# Nanobody design against a putative cyanobacterial restriction endonuclease domain

The target was a putative restriction endonuclease domain-containing protein from Cyanophyceae.

Target sequence: MLTTKPRFQTFKEYLKYDDNSDKLYELFNGKLIEITPESGLNIEIANFLFLKFASLVGHRRVRGHGLELEVRGEPKNRYPDLTIIREEHIQQLSKRNTIRLFMSPPLLVVEVVSPGDIQRERDYIAKRIQYQDCCIPEILDC

Starting nanobody (VHH), numbered sequentially along the chain: QVQLQESGGGLVQPGGSLRLSCAASGTSSLTYAVGWYRQAPGKERELVASITTSGRKRYAESVEGRFTISRDNVKNTLYLQMNSLKPEDTAMYYCRDFYGDSWGQGTQVTVSS

Modelled complex:
Amino acid sequence: MLTTKPRFQTFKEYLKYDDNSDKLYELFNGKLIEITPESGLNIEIANFLFLKFASLVGHRRVRGHGLELEVRGEPKNRYPDLTIIREEHIQQLSKRNTIRLFMSPPLLVVEVVSPGDIQRERDYIAKRIQYQDCCIPEILDC
Amino acid sequence: QVQLQESGGGLVQPGGSLRLSCAASGTSSLTYAVGWYRQAPGKERELVASITTSGRKRYAESVEGRFTISRDNVKNTLYLQMNSLKPEDTAMYYCRDFYGDSWGQGTQVTVSS
């Protein structure tokens, strides 16, 4: 019934893992933590912003929640609700939608934050610290 | 728009040192996140060092312990101190403003006996 997910010491080891699912995972202290689905409202907001940014920079440079961003600290990766990538990322991400620490930082990330949810606000603060540490010049919350 | 100008490149023997400078002018501010890249002949441009808005520094594994990035906000200048230089460090070096997404014109570093 329940299966134990494998552990990984490095993000590079994790990147080789494939359980043949569509699930998104964070790597936290060697453990895989499954990302829970977003609310429909958060998805609607992210889709609206996708349309706005795509009209400005082109659809190839706007990525939704499926973009994986390697960060320092724990977890070792995040999935921003929206990411504006740089021109060089288009080819770099062609086989896997993952920005690594050795790549240029993305231009902008967006997190859709539900007001009044203290736990989500604390989670956003932790994410923002990690994004700033990656040299991401703009971090927006909605 | 942002104008970035690198300087300080040159020919140096293995084991030597160089200090690169990147001067910003116009509306550019090096108080945001900035980085140094290099491009060797026939290779892709690669990020070698970066500094966050708050001053936190990152380095590529190939240069960790040998290169130091720093910033002087009064002079609006970014630096790369390169010590213990190796022939593999031979490349054109560029600075980049991550906020404005602009590049300098580059300065050549050649490490050769």
């Amino acid at each position: 019934m329940l299966t134990t997910k494998p552990r990984f010491q490095t993000f590079k080891e994790y990147l080789k893992y494939d359980d043949n699912s569509d699930k998104l995972y964070e790597l936290f202290n060697g453990k895989l933590i499954e990302i829970t689905p977003e609310s429909g409202l958060n998805i609607e907001i992210a889709n609206f912003l996708f349309l706005k940014f795509a009209s400005l920079v082109g659809h190839r440079r706007v990525r939704g929640h499926g973009l994986e961003l390697e960060v320092r600290g724990e977890p070792k990766n995040r999935y921003p609700d929206l990411t504006i990538i740089r021109e060089e990322h288009i080819q770099q991400l062609s086989k896997r939608n993952t920005i690594r620490l050795f790549m240029s930082p993305p231009l902008l990330v967006v997190e859709v934050v539900s007001p009044g949810d203290i736990q989500r606000e604390r989670d956003y603060i932790a994410k923002r610290i990690q994004y700033q540490d990656c040299c991401i010049p703009e971090i927006l919350d909605c | 728009q942002v104008q970035l100008q690198e300087s300080g490149g040159g020919l140096v023997q293995p084991g030597g040192s160089l200090r690169l400078s990147c001067a910003a002018s116009g509306t550019s501010s090096l108080t945001y996140a900035v980085g140094w890249y290099r491009q060797a002949p026939g290779k892709e441009r690669e990020l070698v060092a970066s500094i966050t808005t708050s001053g936190r520094k990152r380095y590529a594994e190939s240069v960790e312990g040998r290169f130091t990035i720093s910033r002087d906000n009064v002079k609006n200048t970014l630096y790369l101190q390169m010590n213990s230089l190796k022939p593999e460090d031979t490349a054109m070096y560029y600075c980049r403003d991550f906020y404005g997404d602009s590049w300098g014109q580059g300065t050549q570093v050649t490490v050769s006996s």

All structures and statements about binding here came from computation rather than experiment.

Mutant 1. G55D replaced a CDR2 glycine that had no steady contact with the target. Predicted binding strength seemed about level with that of the parent sequence. The aspartate found no partner either, which probably explained why the added charge mattered so little. It was not kept.

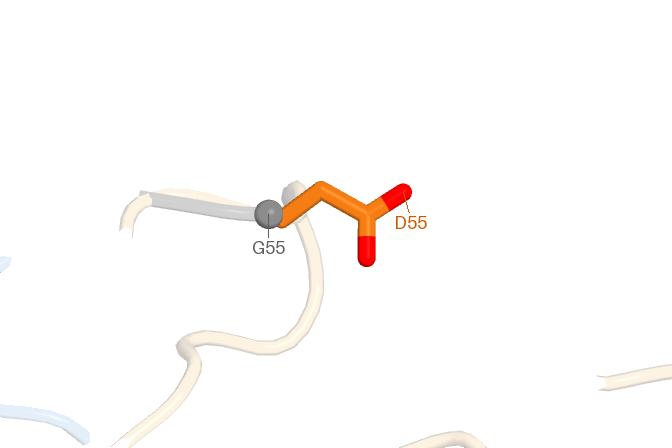
G55D, with no target residue near enough to draw; close-ups show the old side chain in gray, the new one in orange and target residues in blue. These views use one predicted model apiece and draw its polar contacts as dashes; the description keeps to bonds found in a majority of the models.

Mutant 2. K57I in CDR2 was combined with R96K and D101T in CDR3. In the binder, K57 had no steady contact, R96 formed a salt bridge with target E88 and a hydrogen bond to target S104, and D101 paired with target R86. With these swapped in, the nanobody ended up a far weaker predicted binder. It could not be placed reliably on the target. Disturbing the charged CDR3 contacts was a plausible cause, but the replacements could not be judged separately.

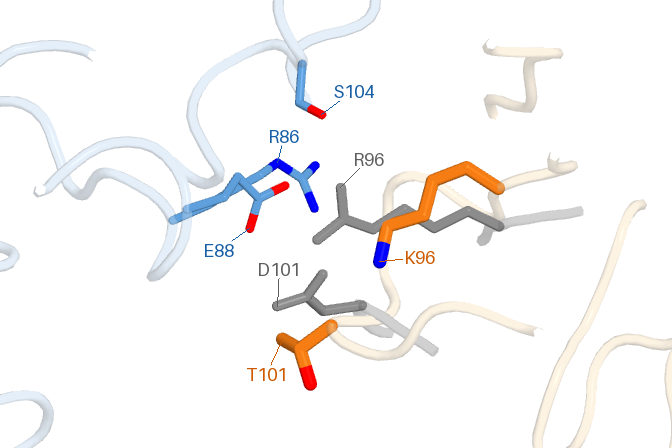
R96K and D101T with target R86, E88 and S104.

Mutant 3. The replacements were A33R in CDR1, R58H in CDR2 and D101Q in CDR3. Binder A33 had rested against target C135, R58 against the like-charged target R72, and D101 had bridged to target R86. Put simply, the set made the binder stick far less tightly in the prediction. No dependable complex emerged. Arginine may have been too bulky for the space beside C135, though the other changes could also have been responsible.

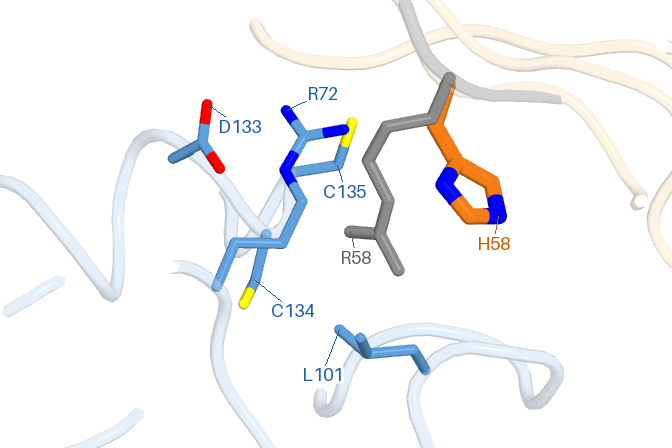
R58H, overlaid on the parent's pose, with target R72, L101, D133, C134 and C135.

Mutant 4. R56Y replaced the CDR2 arginine that formed a salt bridge with D133, on a target helix. Predicted binding deteriorated sharply. The tyrosine lay against target D133 and R72 and hydrogen-bonded to the latter, while binder R58 lost touch with R72. A neutral ring apparently could not stand in for a positive charge opposite the aspartate, even though it made contacts of its own.

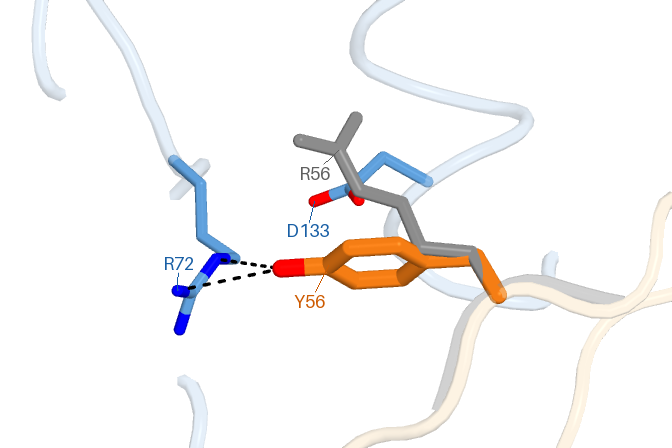
R56Y with target R72 and D133.

Mutant 5. K57R changed a CDR2 residue with no steady partner, and D101K reversed the charge of the CDR3 residue paired with target R86. Computed binding strength seemed far lower than for the parent sequence. Neither new side chain held a contact, and gains elsewhere, including a backbone hydrogen bond from binder L47 to target F102, did not compensate. Repulsion between the new lysine and target R86 was the likelier cause, although it was not tested alone.

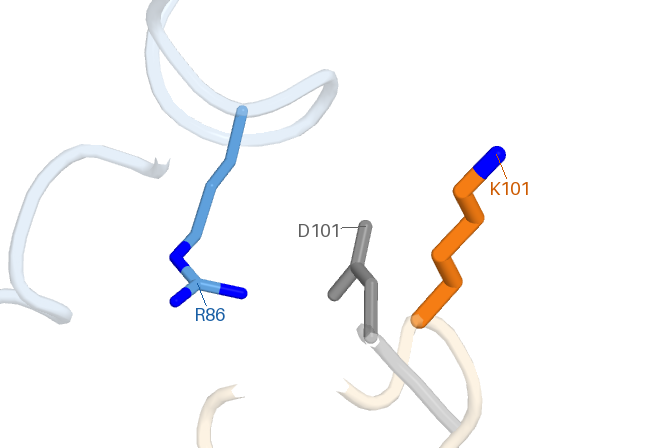
D101K with target R86.

Mutant 6. Y32G removed a CDR1 ring that made no steady contact with the target. With glycine swapped in, the nanobody ended up a stronger predicted binder. The glycine made no contact either, so direct interactions did not explain the gain. It may have let the loop settle differently around binder A33, which touched target C135. This mutant became the parent sequence.

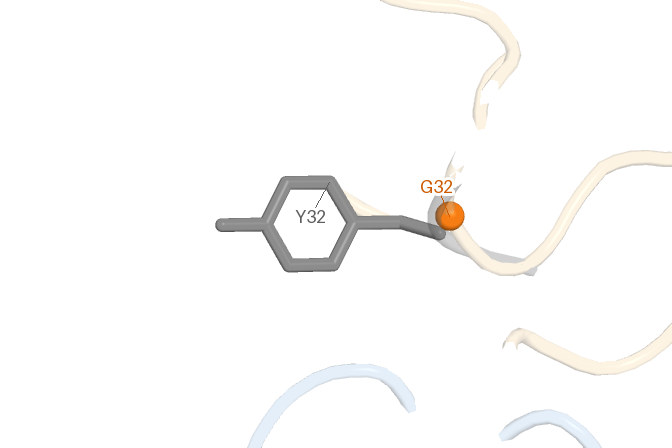
Y32G, with no target residue near enough to draw.

Mutant 7. G32Y restored the CDR1 tyrosine at a position with no steady contact, and Y99F removed a CDR3 hydroxyl. Binder Y99 had lain against target P137 and E138, hydrogen-bonding to the glutamate. The pair was predicted to make the binder stick much less tightly. The phenylalanine kept P137 but lost E138, and Y32 again had no partner. The drop was larger than undoing the earlier gain would suggest, hinting that position 99 needed a hydrogen-bond donor for E138.

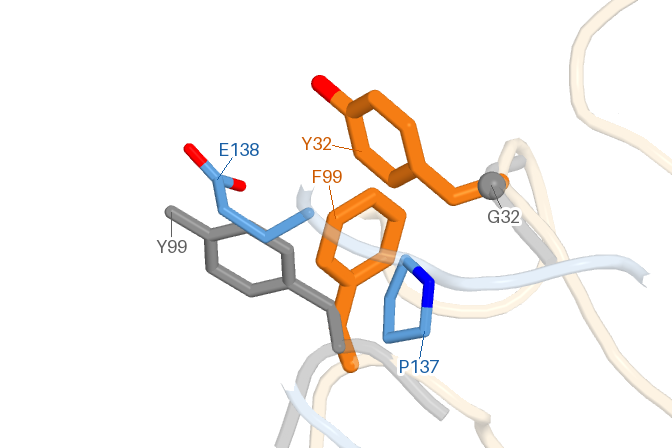
Y99F and G32Y with target P137 and E138.

Mutant 8. I51T altered a CDR2 residue that only grazed target C135. Modelled binding remained comparable. The threonine was just as marginal, and the loss of packing between binder F98 and target P137, and between binder Y99 and target E138, had little apparent cost. Position 51 seemed peripheral, and the parent sequence was retained.

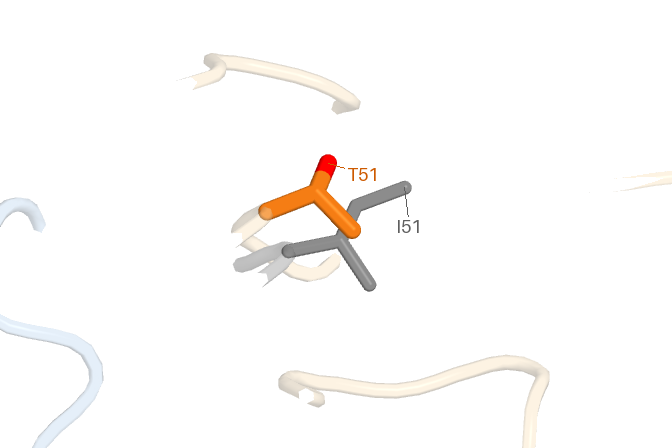
I51T, with no target residue near enough to draw.

Mutant 9. S50K and R58K in CDR2 came with F98S in CDR3. Binder S50 had brushed target C135, and R58 had lain against target R72 while bridging to D133. The binder's F98 sat against target R86, P105, C135 and P137, with a backbone hydrogen bond to R86. Predicted binding strength seemed far below that of the parent sequence. No reliable binding position was found. Serine could hardly have filled the ring's largely nonpolar site, but the lysines may have contributed too.

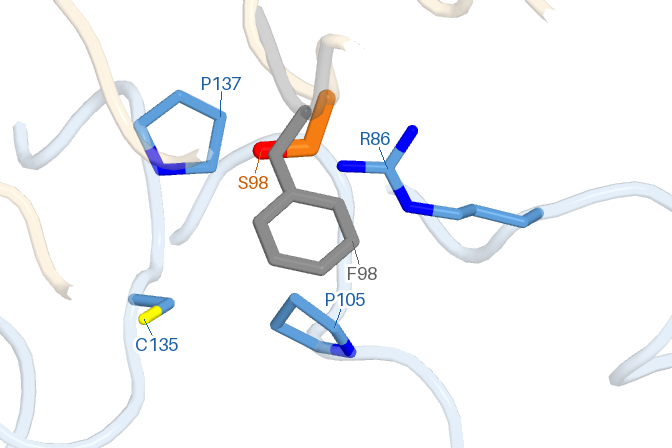
F98S, overlaid on the parent's pose, with target R86, P105, C135 and P137.

Mutant 10. A33P, T52N and Y99R changed one residue in each CDR. Binder A33 had touched target C135, T52 had touched D133 and C135, and Y99 had met P137 and E138. With the three swapped in, the nanobody ended up a stronger binder in the model. The proline reached both C135 and P137, and the asparagine stayed on C135 while hydrogen-bonding to the backbone of target Q132. The arginine lay against P137, hydrogen-bonded to its backbone and formed a salt bridge with E138, though binder F98 lost its contact with P137. Better packing and polar pairing probably both helped, but no single replacement could be credited. All three entered the parent sequence.

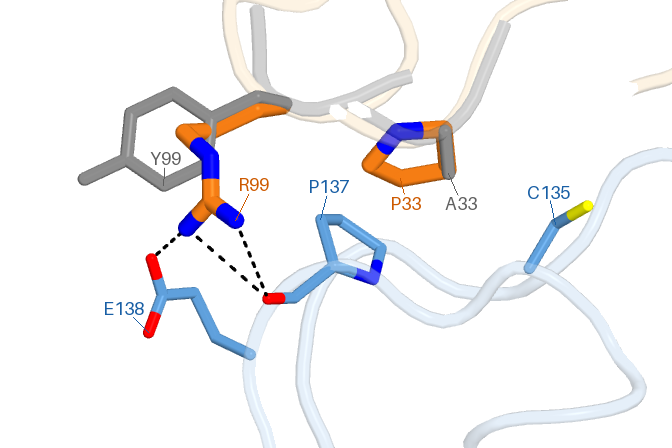
Y99R and A33P with target C135, P137 and E138.

Mutant 11. R96D and F98G both fell in CDR3. Binder R96 had bonded to target E88 and S104, and F98 had rested on target R86, P105 and C135. Put simply, the pair left the binder sticking far less tightly in the prediction. The complex could not be modelled with confidence. An aspartate would be expected to repel E88, and a glycine would leave the ring's site empty, so either might have been enough.

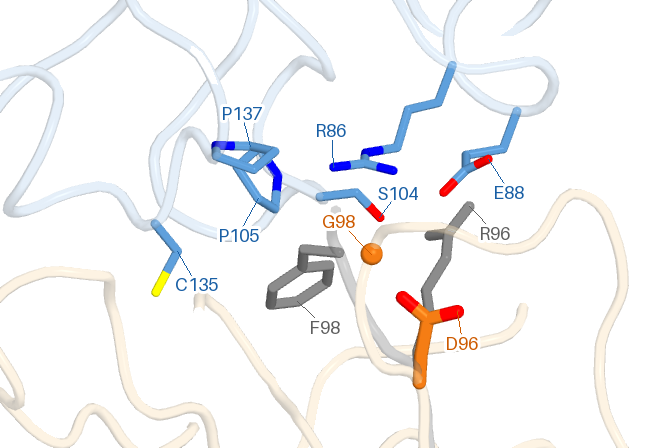
F98G and R96D, overlaid on the parent's pose, with target R86, E88, S104, P105, C135 and P137.

Mutant 12. R96K and R99P replaced the CDR3 arginines. Binder R96 had held target E88 and S104, and R99 had held target P137 and E138. Computed binding deteriorated greatly. The lysine kept the E88 bridge and pressed against the like-charged target R86, but lost S104, while the proline retained only packing on P137. The binder shifted, also breaking the hydrogen bond from its framework Y37 to target S104. Proline can neither donate a hydrogen bond nor pair with a glutamate, which likely contributed, though the lysine's share was unresolved.

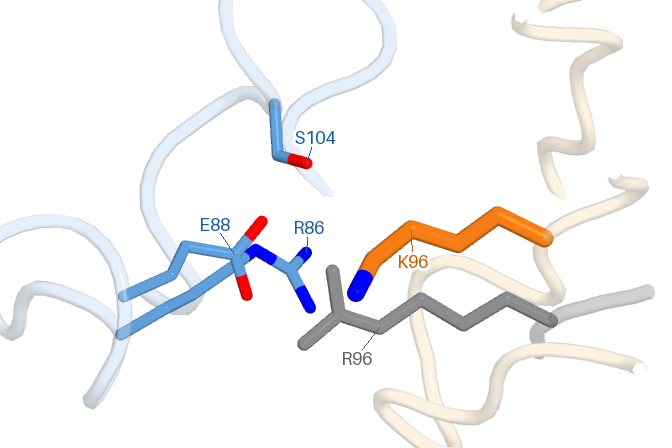
R96K with target R86, E88 and S104.

Mutant 13. G55D and K57T changed CDR2 residues that had no steady contact with the target. Predicted binding strength seemed higher than for the parent sequence. D55 remained unpaired, but the backbone of T57 hydrogen-bonded to target R72. Binder R58 traded its bridge to target D133 for a hydrogen bond to the backbone of target L101, N52 settled against target Q132, and R56 came near target R72. G55D alone had been neutral in an earlier background, which pointed tentatively to K57T or the combination. Making CDR2 less positive near R72 may have helped. Both were carried into the parent sequence.

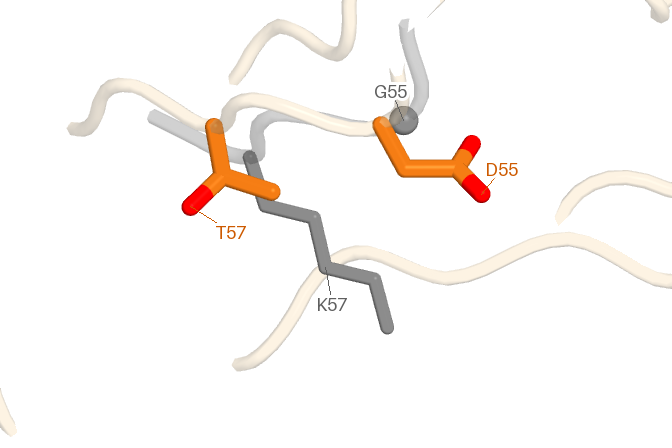
K57T and G55D, with no target residue near enough to draw.

Mutant 14. N52L in CDR2 was paired with F98A in CDR3. Binder N52 had touched target Q132 and C135 and hydrogen-bonded to the Q132 backbone, while F98 had contacted target R86, P105, C135 and P137. With both swapped in, the nanobody ended up a much weaker predicted binder. The leucine lay on D133 and C135 without a hydrogen bond, and the alanine kept only P137 and the backbone bond to R86. The binder moved, losing the bonds from Y37 to target S104 and from T57 to target R72. It had probably lost both a polar and a nonpolar anchor.

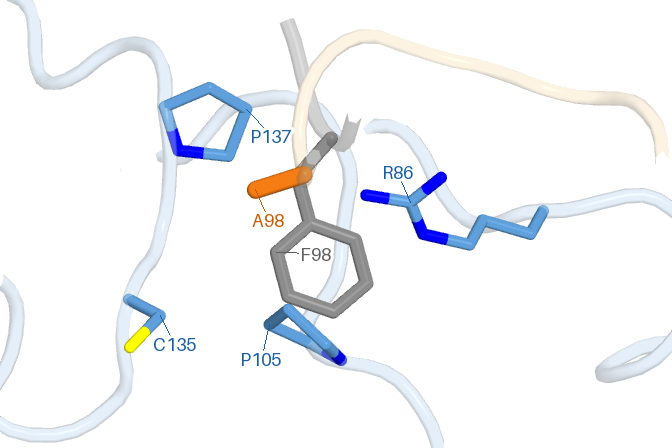
F98A with target R86, P105, C135 and P137.

Mutant 15. I51Y and N52S changed neighbors in CDR2. Binder I51 had scarcely reached target C135, whereas N52 had engaged both C135 and Q132. The pair was predicted to make the binder stick far less tightly. The tyrosine remained marginal, and the serine touched only target D133. Binder T53 gained hydrogen bonds to the backbone of target Q132 and I136, but T57 and R58 lost theirs to target R72 and L101. The bulkier residue, the shorter one or both seemed to have rearranged the loop unfavorably.

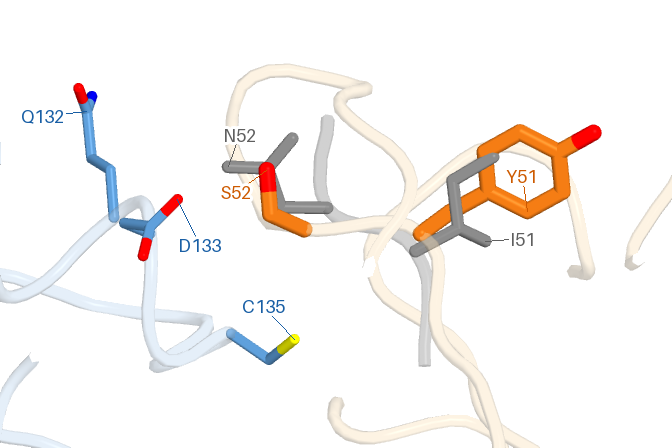
N52S and I51Y with target Q132, D133 and C135.

Mutant 16. R58Y in CDR2 came with F98M and R99N in CDR3. Binder R58 had contacted target R72 and L101, F98 had filled the site between target R86, P105, C135 and P137, and R99 had held P137 and E138. Modelled binding deteriorated severely. The tyrosine kept only R72, the methionine kept P105 and the backbone bond to R86, and the asparagine merely skimmed target L107 and P137. New framework contacts with target F102 and S104 apparently could not offset losses in both loops.

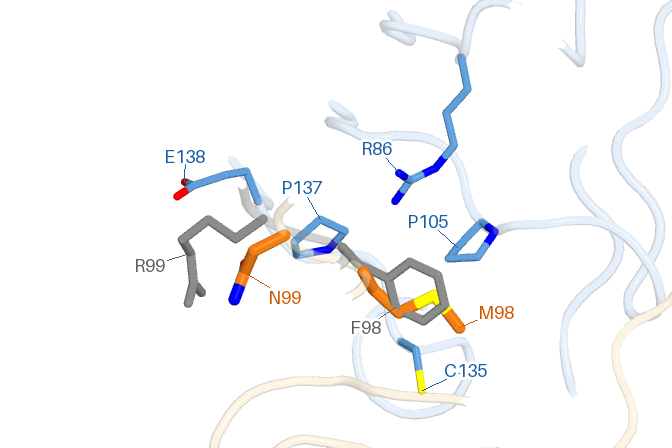
F98M and R99N with target R86, P105, C135, P137 and E138.

Mutant 17. D101E lengthened the CDR3 side chain that formed a salt bridge with target R86. Predicted binding strength seemed about level with that of the parent sequence. The glutamate paired with target R61 instead. Binder L47 gained contacts with target F102, while T57 lost its hydrogen bond to target R72. Either arginine appeared to be an acceptable partner for an acidic residue here. The parent sequence kept its aspartate.

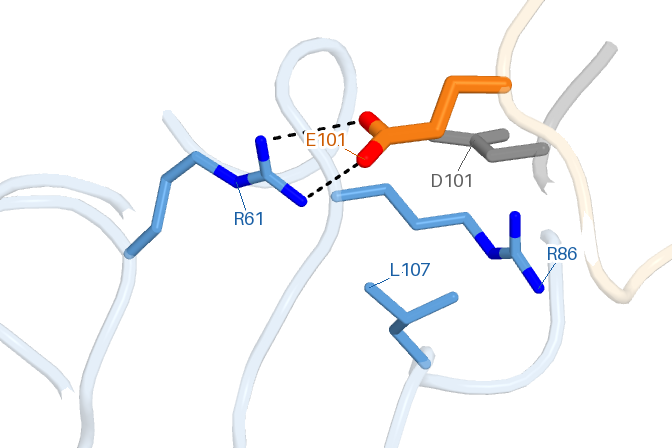
D101E with target R61, R86 and L107.

Mutant 18. F98L replaced the CDR3 ring that lay against target R86, P105, C135 and P137. With leucine swapped in, the nanobody ended up a weaker predicted binder. The backbone bond to R86 survived, but the side chain reached only P105, and binder R99 lost its bonds to target P137 and E138. New links from binder G100 to target R86 and from D101 to target R61 did not make up for this. The broad ring probably both filled the site and helped position its neighbor, so the phenylalanine stayed.

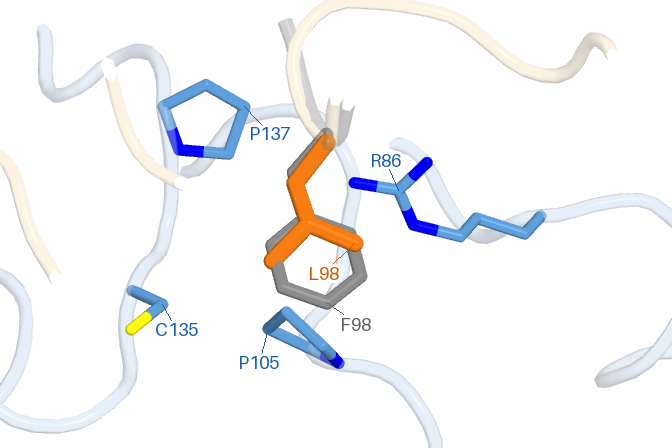
F98L with target R86, P105, C135 and P137.

The best design was mutant 13, carrying Y32G, A33P, T52N, G55D, K57T and Y99R. It was predicted to bind far better than the starting nanobody, with a confidently modelled interface.

Final sequence: QVQLQESGGGLVQPGGSLRLSCAASGTSSLTGPVGWYRQAPGKERELVASINTSDRTRYAESVEGRFTISRDNVKNTLYLQMNSLKPEDTAMYYCRDFRGDSWGQGTQVTVSS

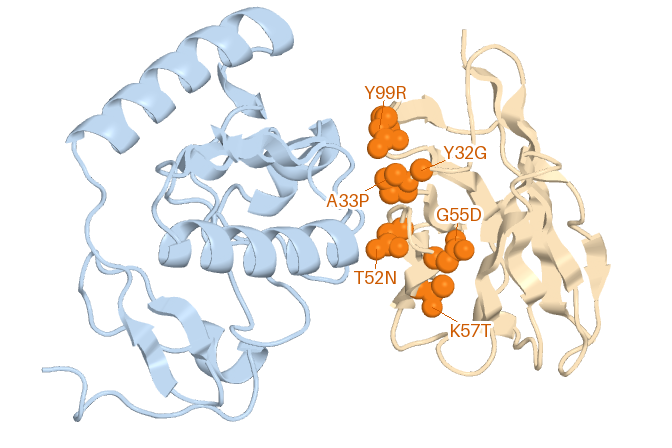
The final complex, with the target in pale blue, the binder in pale orange and side chains that differ from the start as orange spheres.

Against this target, the predictions favored an aromatic ring at binder position 98, set among target R86, P105, C135 and P137, with complementary charges around it. They favored arginine at binder 56 for target D133, at 96 for E88 and S104, and at 99 for E138 and P137, along with an acidic residue at 101 for target R86 or R61. Single replacements supported F98 and R56 most directly, whereas the case for R96 and R99 rested on combined changes.

Around this core, the preferred binder had glycine at 32, proline at 33 against target C135 and P137, and asparagine at 52 for the backbone of target Q132. Binder T57 and R58 met the target loops at R72 and L101, and framework Y37 hydrogen-bonded to target S104. Threonine at binder 51 and aspartate at 55 made little difference on their own. The predictions argued against shrinking F98, trading the charge of R56 for a neutral ring, reversing the charge at 96 or 101, or using a side chain at 99 that could not bond to target E138.